# Designing a minibinder for a Marinilabilia restriction endonuclease

A loop tryptophan, followed by a lysine-rich stretch, marks this site on a restriction endonuclease from Marinilabilia. The binder is a 94-residue helical miniprotein. All structures and outcomes here are model predictions, untested by experiment.

Target: MTAFNPQEFWQYAYSNFLDNRNRAALGEYIVAKAVGVSRSPESSWESFDILSPEGIKIEAKTAGYIQIWKQKKPSVPSYDIKQKSGWSGETSEYDGIITRQADVYVFCLHHEKDPATCNPLSSDAWSFYVVATNDIDQKLGTQKSVGISTIENILGCRPVSYDELSRKIIEVGSEKIKE

Starting binder: GLSPEEEAIVEEVARESYEQMEAEGLPAPFSPEEIEALARQALEEFADDPLFIDRFQDALIDQGFDDERTQIPTQFLADMAQEALERRRALRAQ

This is the structural model for those sequences.
Amino acid sequence: MTAFNPQEFWQYAYSNFLDNRNRAALGEYIVAKAVGVSRSPESSWESFDILSPEGIKIEAKTAGYIQIWKQKKPSVPSYDIKQKSGWSGETSEYDGIITRQADVYVFCLHHEKDPATCNPLSSDAWSFYVVATNDIDQKLGTQKSVGISTIENILGCRPVSYDELSRKIIEVGSEKIKE
Amino acid sequence: GLSPEEEAIVEEVARESYEQMEAEGLPAPFSPEEIEALARQALEEFADDPLFIDRFQDALIDQGFDDERTQIPTQFLADMAQEALERRRALRAQ
């Protein structure tokens, strides 16, 4: 009765992680895995991607140097940090207030630059920038996009590896509470 | 206004980008005229801007070009704009 195999479907549909939408989903999955949570059915309605076990609301953004199209040189990565309306479960409405709803942004960088040798499924292929949303609000305001140079030099953020990611999220998210 | 050489860069880069979208079977939600206008905007408004990637991407989002609506829009367009800027820089270094 089951005619179709889910692994075959996933391989057919989602195996190219240089595709922008697949790569974004991979970045969200990597962060969720790092903090030990699975995807919630409610996530498509929330103004943030992931809720950690510690209660930290996380927005995961993904960019890279290599893309699905032929390139003469690596891209200059950029991330969408646009403010959004908040969803209200009590009223089943968006509240009309345009803000950044997460506590923490995780900017996932696929840092490989050679499409012939890349492996986006390796944790070594990634660097992560963990930034408190308050820092984004204070230093960038209503800015809608951000590049790596701004993250490093204006937000003062150094990248971490996958193995450090969960601890960095807790560290940054806990500092938000002290404000 | 752009010089005749800068207008040629705009036209060449926009044409190459549109041809690439077609040749690789990429989604093409933009007309050739829209692509050319974005390349022109990059040279007129953002040439020599050290925060080009931040500010050009902001402008794309303000104009309704964002990744949530299309599968390929802002990074491909930013790469196109970067190429136009690099050709302009090479022209002026002569």

Each mutant is made from, and compared with, the template, meaning the best design so far. Substitutions are always in the binder.

## Mutant 1: F65L

Problem: What would you expect from the loop substitution F65L?

Solution: Expect roughly unchanged binding. Neither phenylalanine nor the smaller leucine makes lasting contact with the target, which may explain the tolerance.

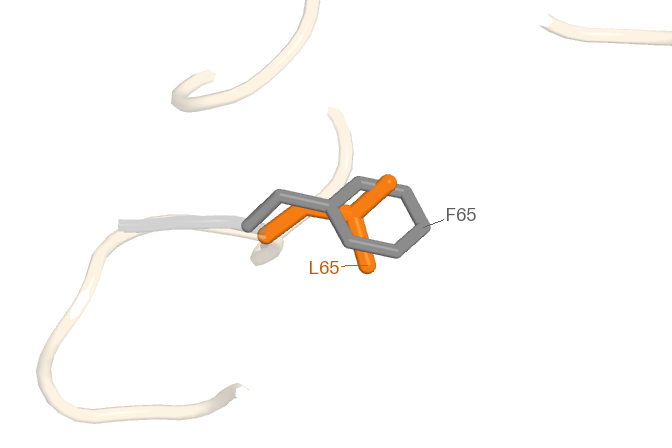
F65L, with no target residue near enough to draw; close-ups show the old side chain in gray, the new in orange and target residues in blue. In every panel, a dashed line is a polar contact in that particular model; only those that persist from model to model count as bonds in the text.

## Mutant 2: E68R

Problem: Does E68R, in the same loop, help or hurt?

Solution: It hurts predicted binding. The glutamate only grazes target K82, and arginine finds no stable partner. Reversing the charge near a lysine may be unfavorable, though so faint a contact is thin evidence.

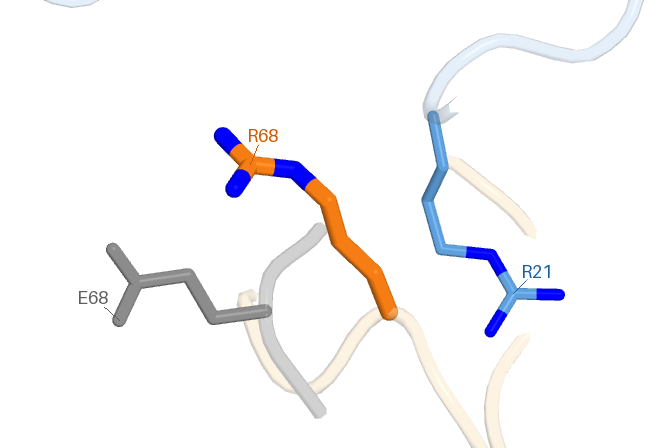
E68R with target R21, the old binder laid onto the new pose.

## Mutant 3: Q57I

Problem: How does Q57I, in helix 3, look for binding?

Solution: Unremarkable, with predicted binding about the same. Glutamine rests against target S78 and isoleucine against S145, apparently an even trade.

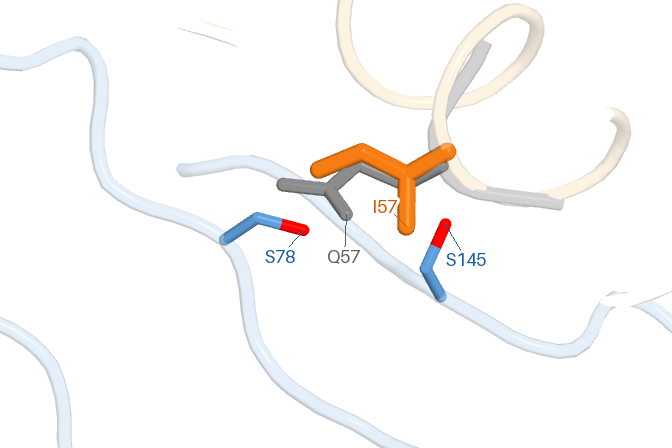
Q57I with target S78 and S145.

## Mutant 4: Q57A

Problem: Is Q57A worth synthesizing for tighter binding?

Solution: Probably not; predicted binding hardly moves. Alanine only brushes target S78 and S145, and binder D58 loses a hydrogen bond to S145. The glutamine seems to contribute little in this template.

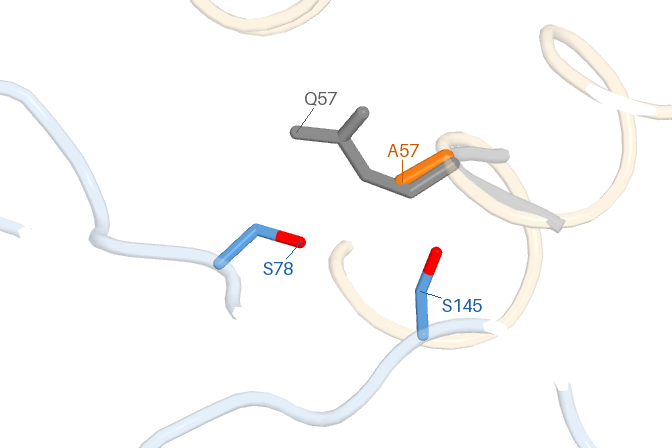
Q57A with target S78 and S145.

## Mutant 5: R89Q

Problem: Does R89Q, in helix 4, leave affinity intact?

Solution: Yes, modelled affinity is intact. Neither residue engages the target consistently, so this positive charge appears dispensable.

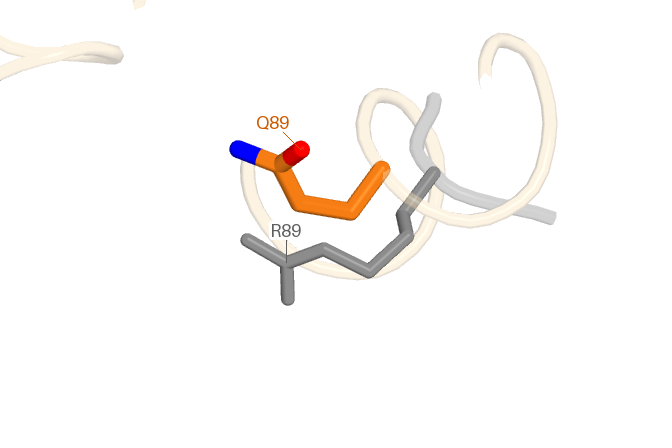
R89Q, with no target residue near enough to draw.

## Mutant 6: D62K

Problem: Judge D62K, in helix 3: does binding drop?

Solution: No, it is predicted to hold steady. The salt bridge to target K144 gives way to simple packing, and binder D54 and D58 lose hydrogen bonds to target S145. Binder Q57 gains one to target S78, which may partly compensate.

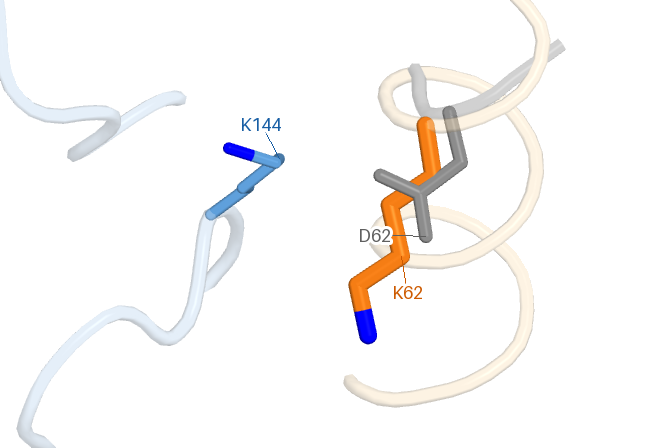
D62K with target K144.

## Mutant 7: E83K

Problem: What would you expect from E83K, in helix 4?

Solution: Expect weaker binding. Glutamate forms a salt bridge with target K73, whereas lysine holds no contact. The lysine-rich target loop probably disfavors another positive charge.

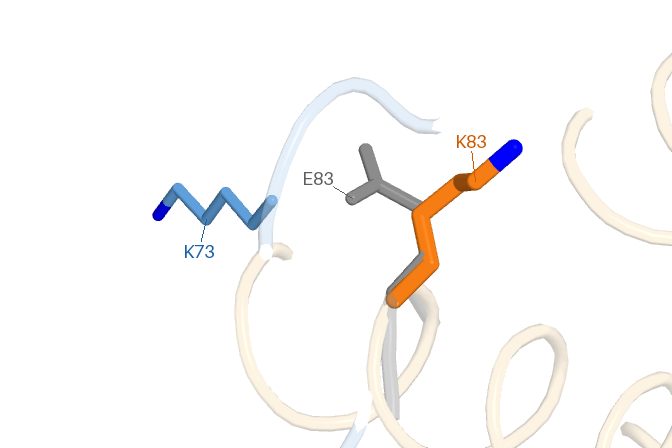
E83K with target K73.

## Mutant 8: D58Y

Problem: Does D58Y, in helix 3, help or hurt?

Solution: It hurts predicted binding badly. The aspartate lies against target K144 and hydrogen-bonds to S145 and the backbone of both residues. The mutant cannot be placed reliably on the target, so its contacts are unknown. A bulky ring plausibly cannot fit this close polar arrangement.

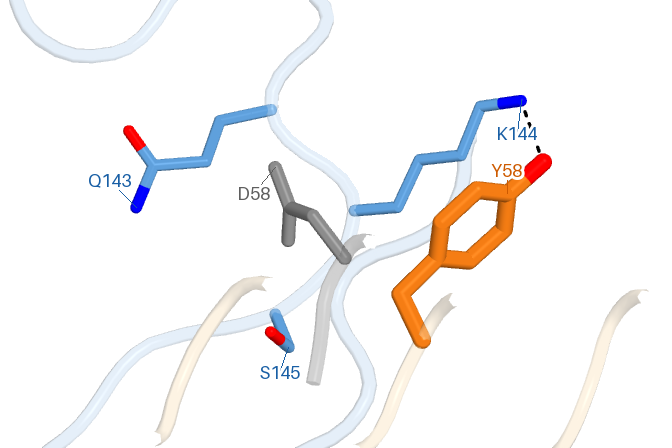
D58Y with target Q143, K144 and S145.

## Mutant 9: D54E

Problem: How does D54E, in helix 3, look for binding?

Solution: Very promising: predicted binding improves greatly, and this becomes the template. Like aspartate, glutamate hydrogen-bonds to target Q143, T150 and the G147 backbone, and lies against V146. Binder positions 54 and 58 each lose a hydrogen bond to target S145, but Q57 gains one to target S78, and binder I61 settles against target D80 and K82. The extra methylene may let the helix seat better while keeping its polar anchor.

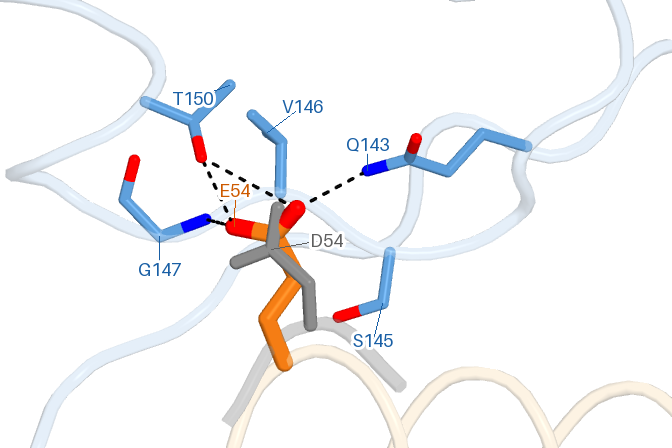
D54E with target Q143, S145, V146, G147 and T150.

## Mutant 10: Q20A

Problem: Is Q20A, in helix 1, worth synthesizing on the D54E template?

Solution: No, it is predicted to bind far worse. Glutamine hydrogen-bonds to the backbone of target K70, which alanine's methyl group cannot do. A new bond from binder D67 to target N20 apparently fails to compensate.

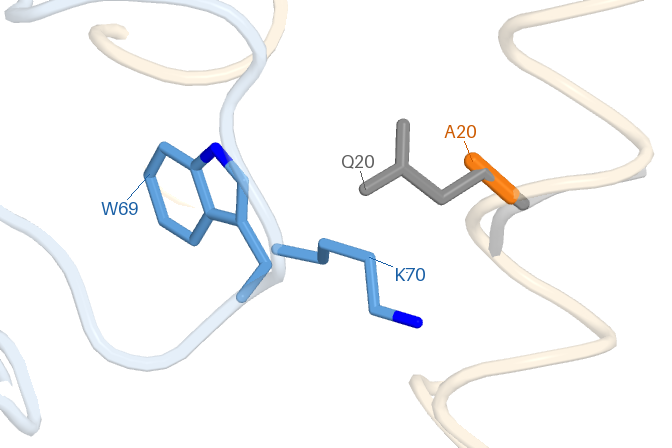
Q20A with target W69 and K70.

## Mutant 11: E83W

Problem: Does E83W leave affinity intact?

Solution: No, modelled affinity drops. In this template, E83 forms salt bridges with target K72 and K73, while tryptophan merely leans on K72. Since a neutral ring and a lysine both fare worse, losing the negative charge is the likely shared cost.

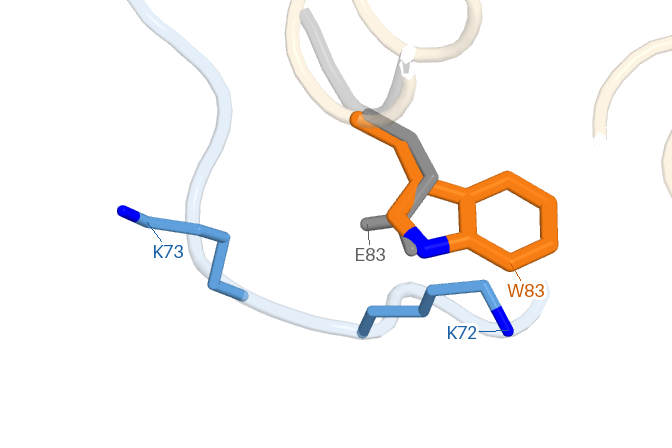
E83W with target K72 and K73.

## Mutant 12: Q75F

Problem: Judge Q75F, in helix 4: does binding drop?

Solution: Yes, predicted binding drops sharply. Glutamine nestles against target Q67, W69 and S75 and hydrogen-bonds to the V76 backbone. Phenylalanine touches N20 and W69 but cannot make that bond. Binder E54 also loses its bond to target Q143, and binder I61 leaves target D80 and K82, suggesting a wider shift.

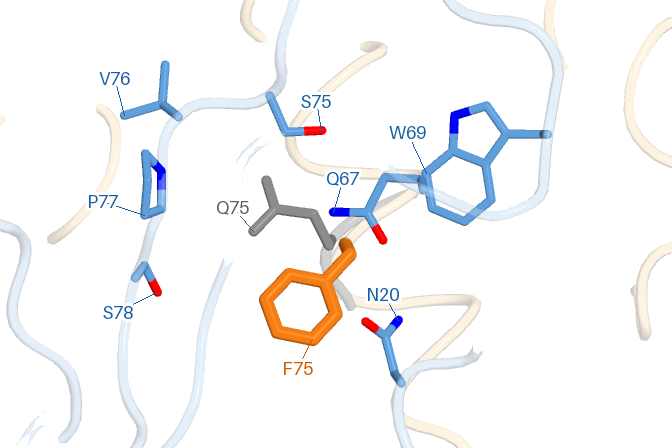
Q75F with target N20, Q67, W69, S75 and V76.

## Mutant 13: R55H

Problem: What would you expect from R55H, in helix 3?

Solution: Expect weaker binding. Arginine only skims target Q143 and histidine has no lasting contact, which explains little. The cost may be indirect, since binder I61 loses its packing with target D80 and K82, and binder D62 with target K144.

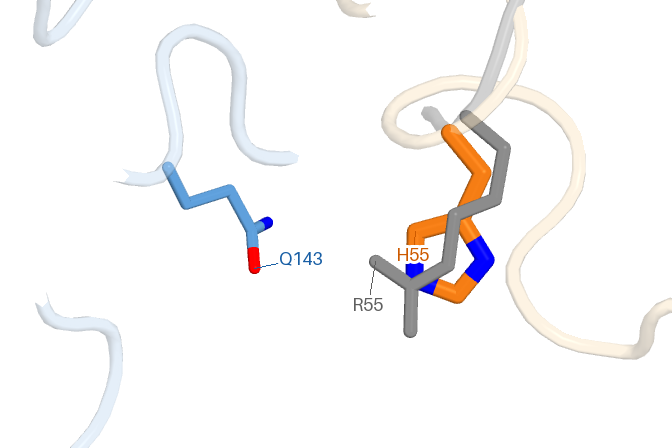
R55H with target Q143.

## Mutant 14: Q20M

Problem: Does Q20M help or hurt?

Solution: It hurts predicted binding. Methionine has similar reach to glutamine but only brushes target W69 and K70. The hydrogen bond to the K70 backbone disappears, as does the one from binder E24. Taken with alanine, this suggests that length cannot replace the amide.

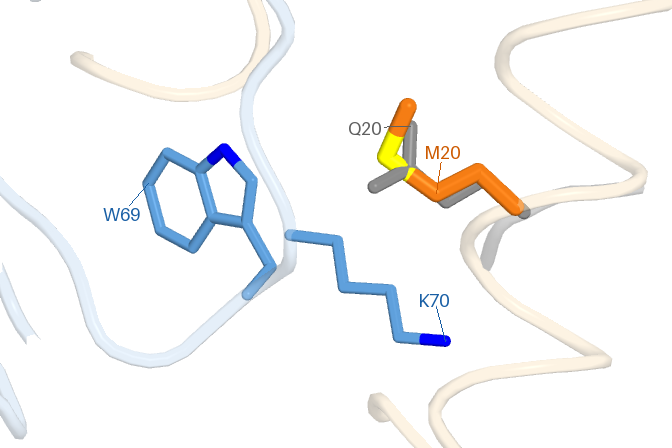
Q20M with target W69 and K70.

## Mutant 15: Q75I

Problem: How does Q75I look for binding?

Solution: Very poor; predicted binding deteriorates steeply. Isoleucine stays against target Q67 and W69 but loses S75 and the V76 backbone bond, and binder I61 again leaves target D80 and K82. Both hydrophobic replacements point to that hydrogen bond as important.

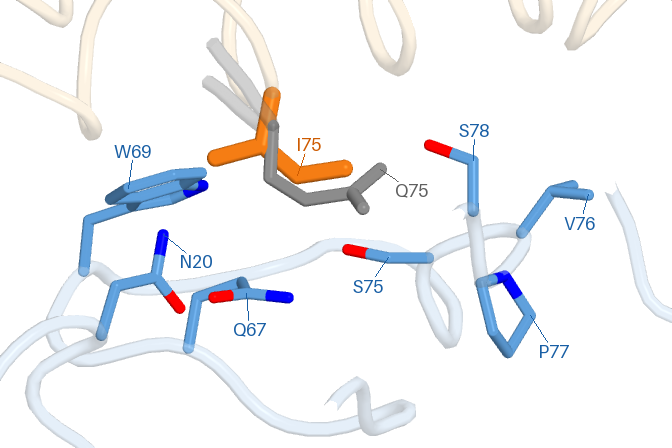
Q75I with target Q67, W69, S75 and V76.

## Mutant 16: Q57H

Problem: Is Q57H worth synthesizing for tighter binding?

Solution: Yes, it is predicted to bind better, and it becomes the template. Histidine keeps glutamine's hydrogen bond to target S78 and adds packing against S78, Y79, D80 and S145. The backbones of binder E54 and D58 gain bonds to target S145, and binder D79 gains one to target W69. A flat polar ring seems to bridge the two target segments, although isoleucine and alanine were tried only before D54E.

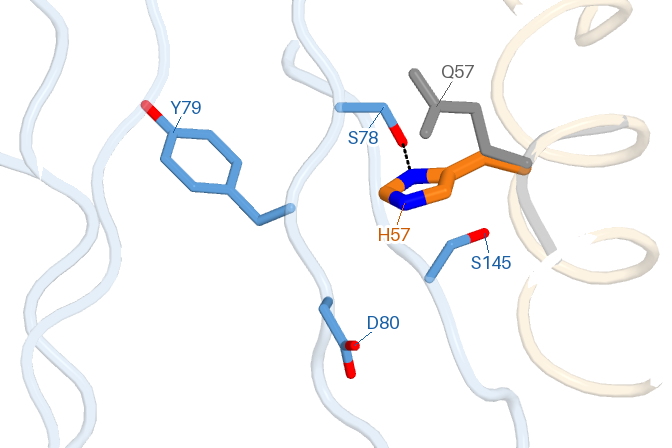
Q57H with target S78, Y79, D80 and S145.

## Mutant 17: E83D

Problem: Does E83D leave the affinity of the D54E+Q57H template intact?

Solution: Yes, modelled affinity is about the same, and the template stays. The shorter aspartate gives up the salt bridge to target K73 but keeps the one to K72. Charge appears to matter more than length here.

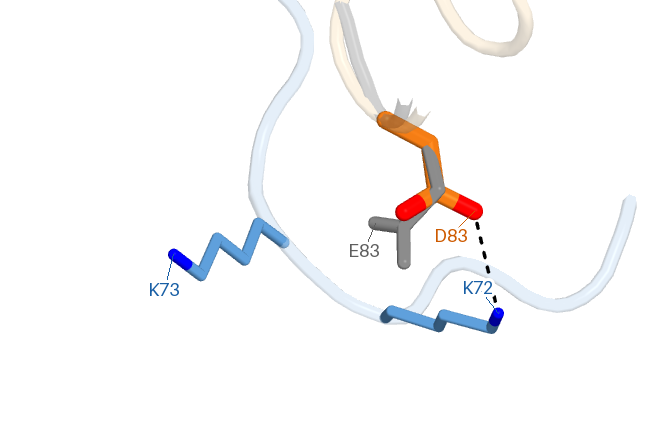
E83D with target K72 and K73.

## What this target wants from a binder

The best design is D54E+Q57H, with a confidently modelled interface and far better predicted binding than the start.

Final binder: GLSPEEEAIVEEVARESYEQMEAEGLPAPFSPEEIEALARQALEEFADDPLFIERFHDALIDQGFDDERTQIPTQFLADMAQEALERRRALRAQ

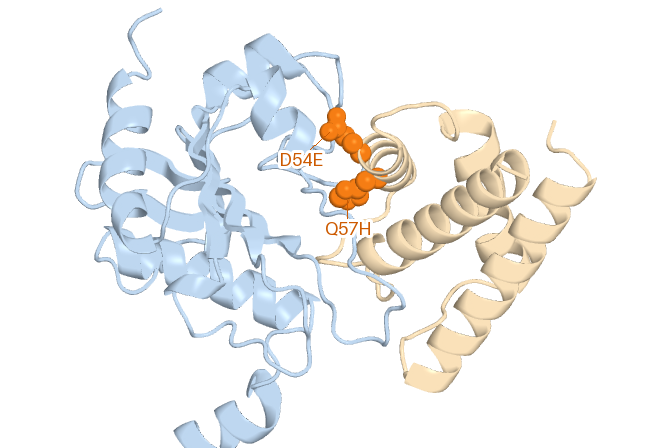
The final complex, with the target pale blue, the binder pale orange and the changed side chains E54 and H57 as orange spheres.

The predictions favor polar side chains that hydrogen-bond to the target's loop backbone. In binder helix 3, they favor glutamate at 54, reaching target Q143, G147 and T150, and aspartate at 58, against K144 and S145. Histidine at 57 adds packing while keeping a bond to target S78.

Around target W69, they favor glutamine at binder positions 20 and 75, bonded to the backbones of target K70 and V76 respectively. Binder position 83 prefers an acid of either length, facing target K72 and K73.

The substitutions to avoid are hydrophobic residues at 20 or 75, tyrosine at 58, and lysine or tryptophan at 83. E68R and R55H are also disfavored, for less clear reasons. Binder positions 62, 65 and 89 tolerate the substitutions tried, with no predicted gain.